Mutating an antibody Fv against a Streptomyces protein

The target was a peptidoglycan binding-like domain-containing protein from Streptomyces.

Target sequence: MNPCDDYSAVATTAGTAWLPVCSGTDTSCELRRGHRSPGVLALQVSLNQCYGQGILEDGDFGPVTERALKRAQAAAGTTVDGVYGPYTRDAMLHAGTWGDERLRYDGPGGK

Starting Fv, numbered sequentially along each chain: VH: QVQLVQSGAEVKKPGASVKVSCKASGYTFTRSWIHWVRQAPGQGLEWMGYIFPGFGSTKYNEKFKGKATMTSDTSASTAYMELSSLRSDDTAVYYCARKTFSVNGLDYWGQGTTVTVSS VL: DIVMTQSPSTLSASVGDRVTITCKASQSIDDRLAWYQQKPGKAPKLLISDASTLQSGVPSRFSGSGSGTEFTLTISSLQPDDFATYFCQQLDTGPRTFGQGTKLEIK

Predicted starting complex, target first:
């Protein structure tokens, strides 16, 4: 699976969220320990805003980001492996583009 | 060409505030960080914090929490740092500098803004 | 906070000399270290990113090495233009702390 090398404003049923993407707008991508990208930054913002993790928003997926993701995965009720992929994307809340919104992604084309 | 142009020197009395601007050009302002770094006379470099204009998110060196407020105006491609309740030991040159995702380093710097606080 | 310790604090050398400046981190920062040059009255200039990556437009006499906790900046043949203060900075974890600086004086 391609790394999420960027982020985009993606429509969801409840609003527009900042999601990690690859190849422009593809939300089927992955982030893990060792990745450095705008996609990592979007994940870190969501971990802080939606899950209170208080981590640096530096675009670098280090051990601190991995632990924060595991806590969010546990809270979201999905596999706790420290790897962001489509299952975690769908299970977790994401930072919205408006105010302090916290939004569930509901699939490609987001309804 | 990437360029960061800061506002001019300021002379302030203790207790006043100052707002330093940092206008960016030559790159996508919302997709890089702006860091703020200070240098007191004859001293080294001290990291104050950063802002990511794309999200408006900030991180501060704990030493400067409550002293510094970092903001940005994306329509003007300009970052700001406001210093409040100025004291004589706030006298320094204040720099803005860019951090990108791909480089571990601050690759472009503003020219610096001298803030002098004297009674 | 990660403490960055530079040595020496001041270094005097002649044109043509090979000069090394060291930077020690209080914990591993992998390769997430930058080197800067600052001349009096000027903003710092990035020389080296990621411990060893030479920035565009920086003369090839500058090089960086190291990983983990110990890093060096080397100038292979010192030129008059290299008179300056040099700083390291870590960009791994927490506040992006600088070393205290090394003033390079040319005899």
């Amino acid at each position: 699976m391609n790394p999420c090398d960027d982020y985009s404003a993606v429509a969801t049923t409840a609003g527009t969220a900042w999601l990690p993407v690859c190849s422009g707008t593809d939300t089927s991508c992955e982030l893990r320990r060792g990745h450095r990208s705008p996609g990592v930054l979007a994940l870190q913002v969501s971990l802080n805003q939606c899950y209170g993790q208080g981590i640096l928003e530096d675009g670098d997926f280090g051990p601190v980001t991995e632990r924060a993701l595991k806590r969010a995965q546990a809270a979201a009720g999905t596999t706790v492996d420290g790897v962001y992929g489509p299952y975690t994307r769908d299970a977790m809340l994401h930072a919205g583009t408006w105010g302090d919104e916290r939004l569930r992604y509901d699939g490609p084309g987001g309804k | 060409q990437v360029q960061l142009v800061q506002s001019g020197a300021e002379v302030k009395k203790p207790g006043a505030s100052v707002k330093v601007s940092c206008k960016a050009s030559g790159y996508t302002f919302t997709r890089s960080w702006i860091h703020w770094v200070r240098q007191a006379p004859g001293q080294g470099l001290e990291w104050m914090g950063y802002i990511f204009p794309g999200f408006g998110s900030t991180k501060y060196n704990e030493k400067f929490k409550g002293k510094a407020t970092m903001t940005s105006d994306t329509s003007a491609s300009t970052a700001y740092m406001e210093l409040s309740s100025l004291r004589s030991d706030d006298t320094a040159v204040y720099y803005c500098a860019r951090k990108t995702f791909s480089v571990n380093g601050l690759d472009y710097w503003g020219q610096g803004t001298t803030v002098t606080v004297s009674s | 906070d990660i403490v960055m310790t530079q040595s020496p604090s001041t270094l005097s050398a002649s044109v043509g000399d090979r000069v090394t400046i060291t930077c020690k981190a209080s914990q591993s920062i992998d390769d997430r270290l930058a080197w800067y040059q600052q001349k009096p009255g000027k903003a710092p200039k990035l020389l080296i990113s990621d411990a060893s990556t030479l920035q565009s437009g920086v003369p090839s006499r500058f090089s960086g090495s190291g990983s983990g906790t110990e890093f060096t900046l080397t100038i292979s043949s010192l030129q008059p233009d290299d008179f300056a203060t040099y700083f390291c900075q870590q960009l791994d974890t927490g506040p992006r702390t600088f070393g205290q600086g090394t003033k390079l004086e040319i005899k």

All structures and effects on binding described here came from computation, not from experiment.

Step 1 put VH F52Y and VL L91S into the binder, and the target was predicted to find it a far tighter partner. VH F52, in CDR-H2, had rested on target helix residue L41. Tyrosine kept that contact and added packing and a hydrogen bond to target Y7, plausibly thanks to its hydroxyl. VL S91 only grazed target D58, while VH W33 and Y50 gained packing on target E57. Both mutations were carried forward, their separate contributions unknown.

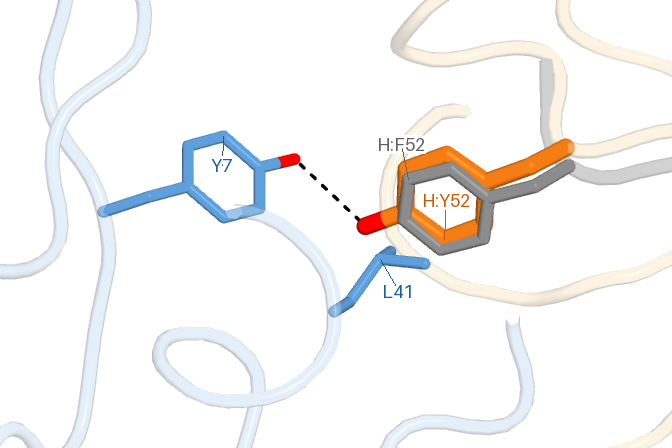
VH F52Y beside target Y7 and L41, with the old side chain gray, the new one orange and target residues blue. Here and below, any dashes link polar atoms that lie close in one sampled model; the description keeps to bonds found in a majority of the models.

In step 2, VH Y52H with VL R32K greatly weakened predicted binding. No reliable pose emerged, so the new contacts were unknown. The smaller histidine may have failed to span target Y7 and L41, or lysine may have poorly replaced arginine in its salt bridge to target D60.

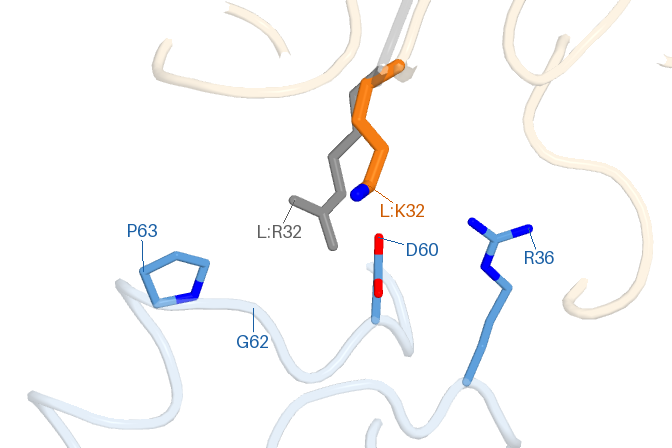
VL R32K near target R36, D60, G62 and P63.

When step 3 introduced VH W33Y/S57T, binding was predicted to weaken. VH W33, in CDR-H1, had lain across target L41 and loop residues E57 and D58. Tyrosine held the loop and added a hydrogen bond to the target G59 backbone, but lost L41. VH T57 preserved serine's hydrogen bond to target E57, so losing the broad indole ring seemed the likelier cause.

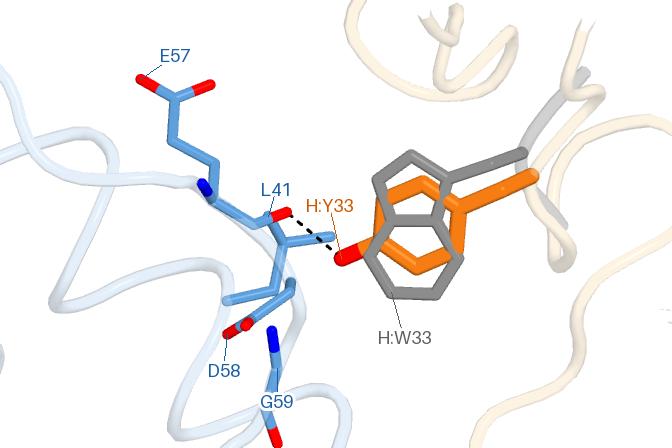
VH W33Y with target L41, E57, D58 and G59.

With VH G54L/F55L in step 4, computed binding came out weaker than for the best design so far. VH L54 packed against target strand residues Y7 and W18, where glycine had only skimmed W18. VH L55, however, kept target W18 and L41 while giving up Y7 and V45. Two leucines apparently could not make up for one well-placed aromatic ring on this hydrophobic patch.

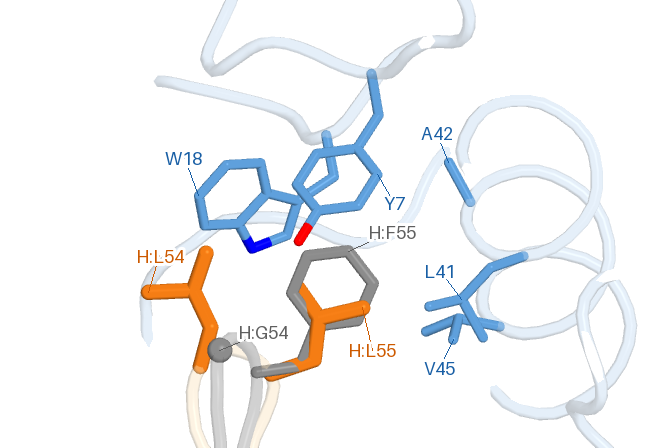
VH G54L/F55L with target Y7, W18, L41, A42 and V45.

The step 5 binder, bearing VH T30R/W33Q, was predicted to stick far worse than the best design so far. It could not be placed on the target with confidence. VH T30 had merely brushed target Y7, whereas VH W33 had supplied extensive packing and a hydrogen bond to the target E57 backbone. Flexible, polar glutamine probably could not replace that surface, though the arginine may also have hurt.

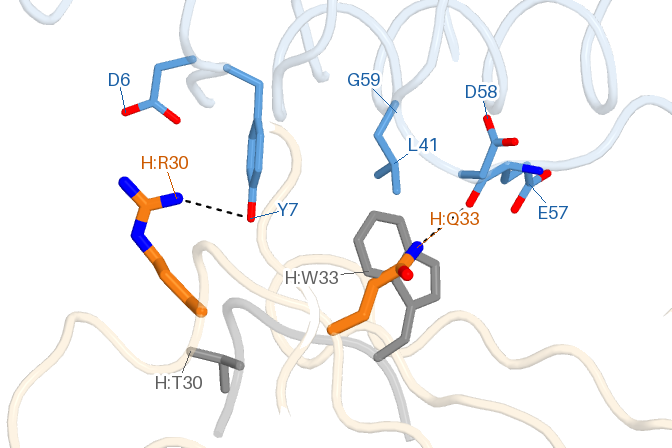
VH T30R/W33Q with target D6, Y7, L41, E57, D58 and G59.

Step 6 brought in VH Y52F/F55R, and the target was expected to find the result a looser partner. VH F52 retained only target L41, while VH R55 lay against target W18 and V45 but left Y7 and L41. VH S57 also lost its hydrogen bond to target E57. A new salt bridge from VL D30 to target R33 seemingly did not compensate for the thinner hydrophobic coverage.

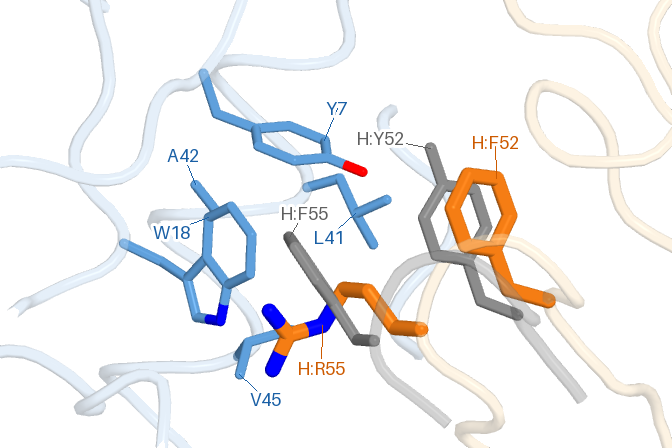
VH Y52F/F55R with target Y7, W18, L41, A42 and V45.

VH Y50F/F101I, in step 7, sharply weakened modelled binding. There was no trustworthy pose to inspect. Phenylalanine lacked the hydroxyl available to VH Y50 for bonding to the target E57 backbone, and isoleucine replaced the CDR-H3 ring that had covered target S37, P38, L41 and G59. Either loss could have mattered.

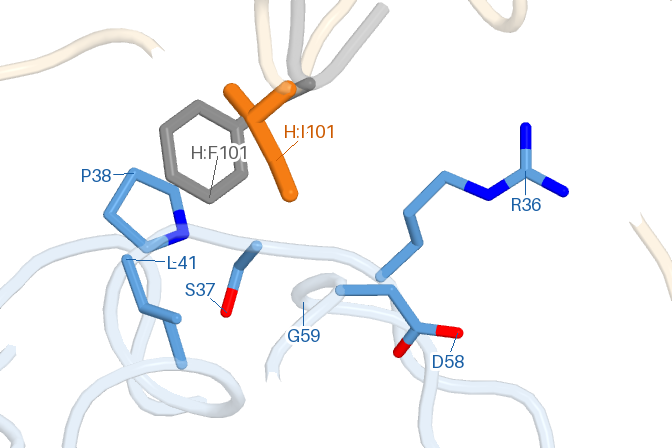
VH F101I among target S37, P38, L41 and G59.

Once step 8 introduced VH S57T and VL D92Y, binding was predicted to improve. VL D92, in CDR-L3, had made no lasting contact, but tyrosine settled on target helix residues P63 and V64, a nonpolar surface suited to a ring. VH T57 kept the hydrogen bond to target E57. The added packing was the likelier explanation, although it was never tested alone. Both mutations joined the best design so far.

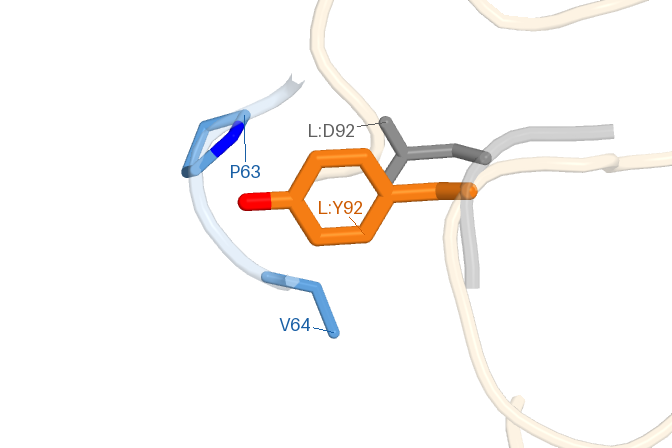
VL D92Y beside target P63 and V64.

With VH Y52F/F55S in step 9, predicted binding came out much weaker than for the step 8 design. VH F52 still touched target Y7 and L41, but without the hydrogen bond. The small VH S55 hardly reached target W18, leaving the hydrophobic patch largely uncovered. Gains elsewhere, including a hydrogen bond from VH N104 to target D60, apparently fell well short of repaying this.

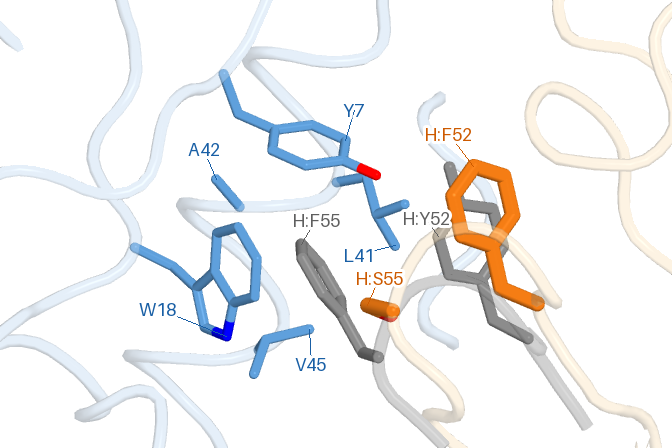
VH Y52F/F55S with target Y7, W18, L41, A42 and V45.

The step 10 binder, carrying VH F55Q and VL G94F, was expected to hold the target far worse than the best design so far. Its placement was uncertain. Glutamine put a polar group where a ring had covered the hydrophobic patch. VL G94 had just grazed target L56, and phenylalanine there may have crowded the interface or strained CDR-L3.

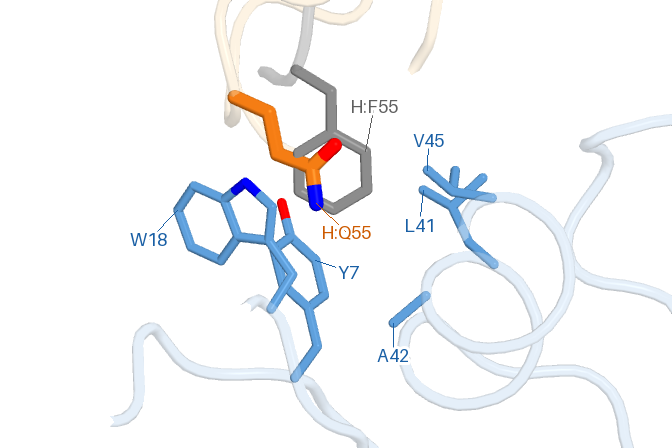
VH F55Q with target Y7, W18, L41, A42 and V45.

Step 11 combined VH R31F with VL R32D, and the target was predicted to find this binder a much looser partner. VH F31 still packed against target Y7, but lost arginine's hydrogen bond to it and the salt bridge with target D6. VL D32 removed a positive charge near target R36, yet turned the salt bridge with target D60 into a meeting of two negative charges. Both acidic sites seemed to prefer a positive neighbor.

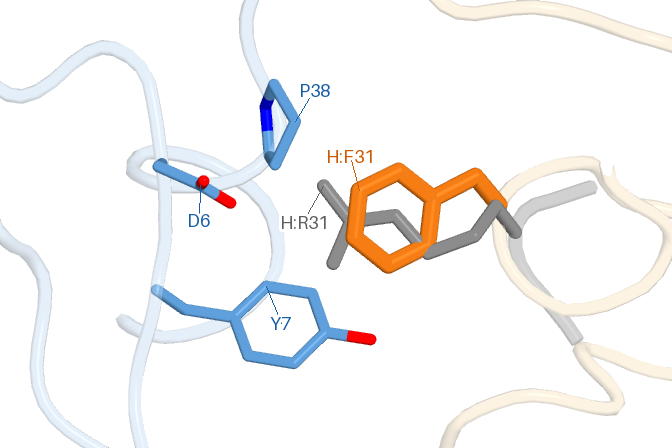
VH R31F near target D6, Y7 and P38.

In step 12, VH Y52F with VL D50K greatly reduced computed binding. VH F52 lost its hold on target Y7. In CDR-L2, VL D50 had formed a salt bridge with target R36, and lysine set a like charge there instead, probably causing repulsion. VH F55 gained target A42, but VH Y50 lost packing on target E57, as did VL Y92 on target P63.

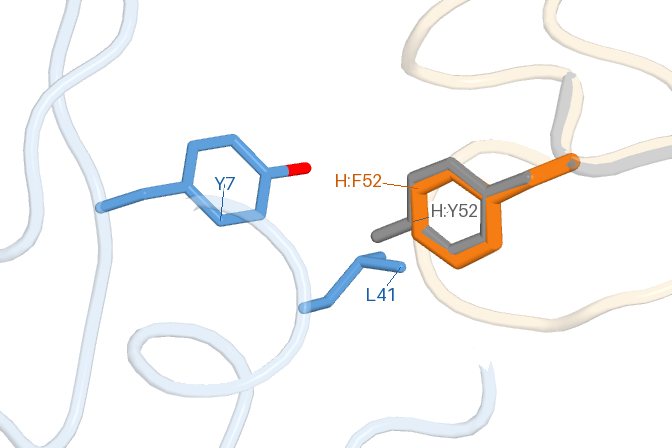
VH Y52F beside target Y7 and L41.

When step 13 introduced VH Y52L and VL D30G, binding was predicted to fall steeply. No dependable structure was available to explain it. Leucine lacked both the ring and the hydroxyl of VH Y52. VL D30 had only lightly touched target R33 and P63, but glycine may have loosened CDR-L1.

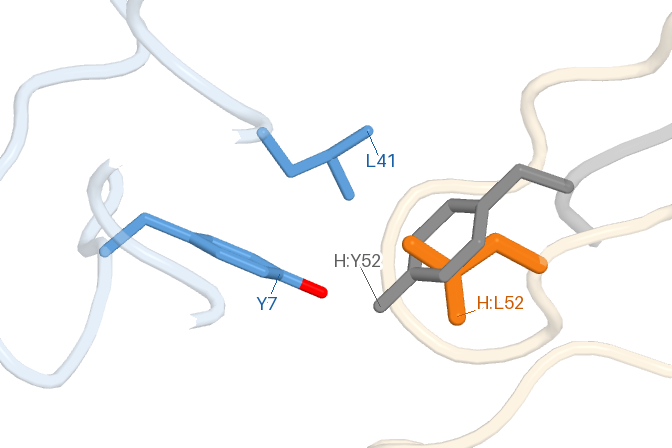
VH Y52L beside target Y7 and L41.

With VH Y50M/Y52W in step 14, modelled binding came out far weaker than for the best design so far. Again the pose was unresolved. The two tyrosines had hydrogen-bonded to the target E57 backbone and target Y7. Methionine was a poor substitute for such bonding, and tryptophan may have been too bulky.

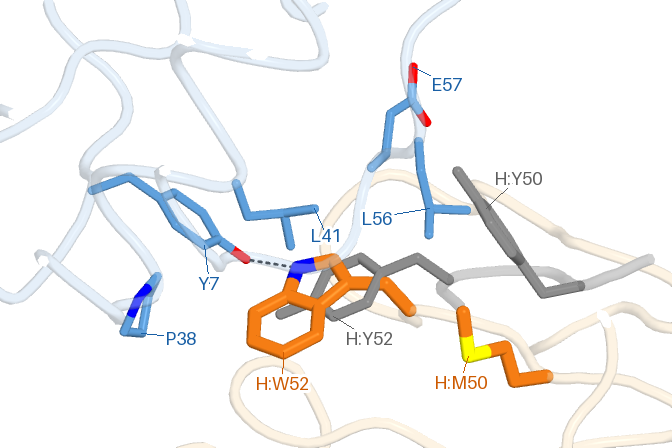
VH Y50M/Y52W with target Y7, P38, L41, L56 and E57.

The step 15 binder, bearing VH Y52L and VL S91Y, was predicted to stick worse than the best design so far. VH L52 kept target L41 but lost Y7, and VL Y91 only skimmed target L56 and D58. VL R96 lost its salt bridge to target D58, while VH N104 gained a hydrogen bond to target D60. The drop was milder than in step 13, suggesting that the mutation accompanying the leucine mattered too.

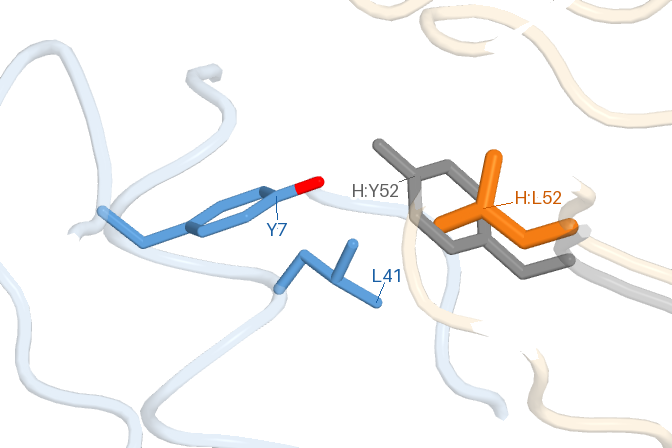
VH Y52L with target Y7 and L41.

Step 16 engineered in VH V103I and VL R96L, and the target was predicted to find this binder a far tighter partner. VL L96 traded arginine's salt bridge with target D58 for packing on target L56, and VH Y50 gained another hydrogen bond to target E57. Burying a charge costs solvation energy, so leucine against leucine may have been the better bargain. Neither residue at VH 103 made steady contact, though an indirect effect remained possible. Both mutations were kept.

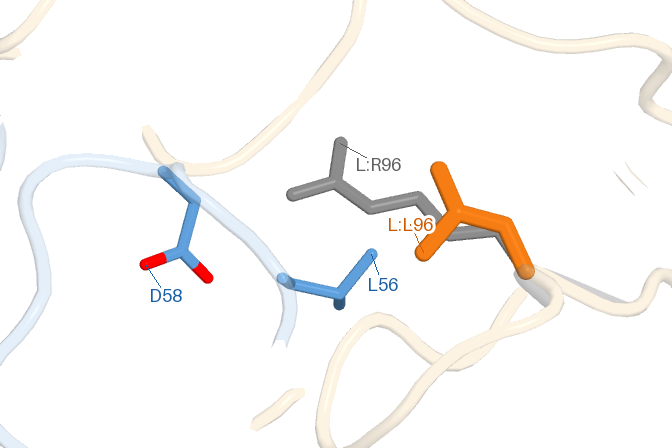
VL R96L beside target L56 and D58.

The step 16 design was the best overall, with a confidently modelled interface and predicted binding far above the start. It carried VH F52Y/S57T/V103I and VL L91S/D92Y/R96L.

Final sequence: VH: QVQLVQSGAEVKKPGASVKVSCKASGYTFTRSWIHWVRQAPGQGLEWMGYIYPGFGTTKYNEKFKGKATMTSDTSASTAYMELSSLRSDDTAVYYCARKTFSINGLDYWGQGTTVTVSS VL: DIVMTQSPSTLSASVGDRVTITCKASQSIDDRLAWYQQKPGKAPKLLISDASTLQSGVPSRFSGSGSGTEFTLTISSLQPDDFATYFCQQSYTGPLTFGQGTKLEIK

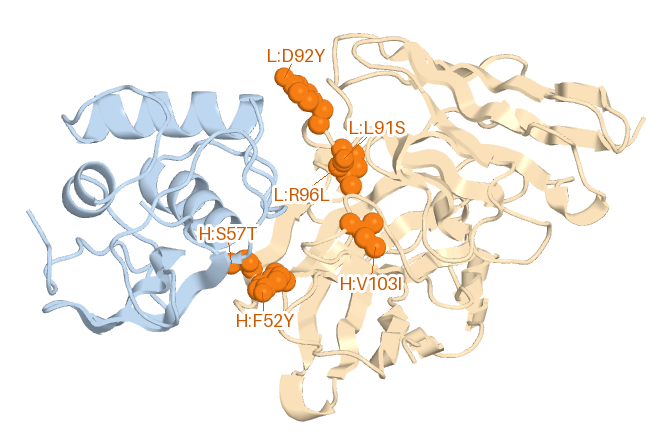
The final complex, with the target pale blue, the binder pale orange and side chains that differ from the start as orange spheres.

For this target, the predictions favored an aromatic core. VH Y52 and F55 covered the patch of target Y7, W18, L41 and V45, while VH W33, Y50 and F101 held the target loop from E57 to G59. They also favored nonpolar packing from CDR-L3, with VL Y92 on target P63 and V64 and VL L96 on target L56. Complementary charges completed the interface: VH R31 with target D6, VL R32 with target D60 and VL D50 with target R36. Either serine or threonine at VH 57 could hydrogen-bond to target E57.

The predictions argued against replacing those VH aromatics, even with other rings, and against reversing the charges at VL 32 and 50. Not every salt bridge needed saving, as VL 96 showed. Because mutations always came in pairs, these preferences remained inferences, best supported at the repeatedly varied VH positions 52 and 55.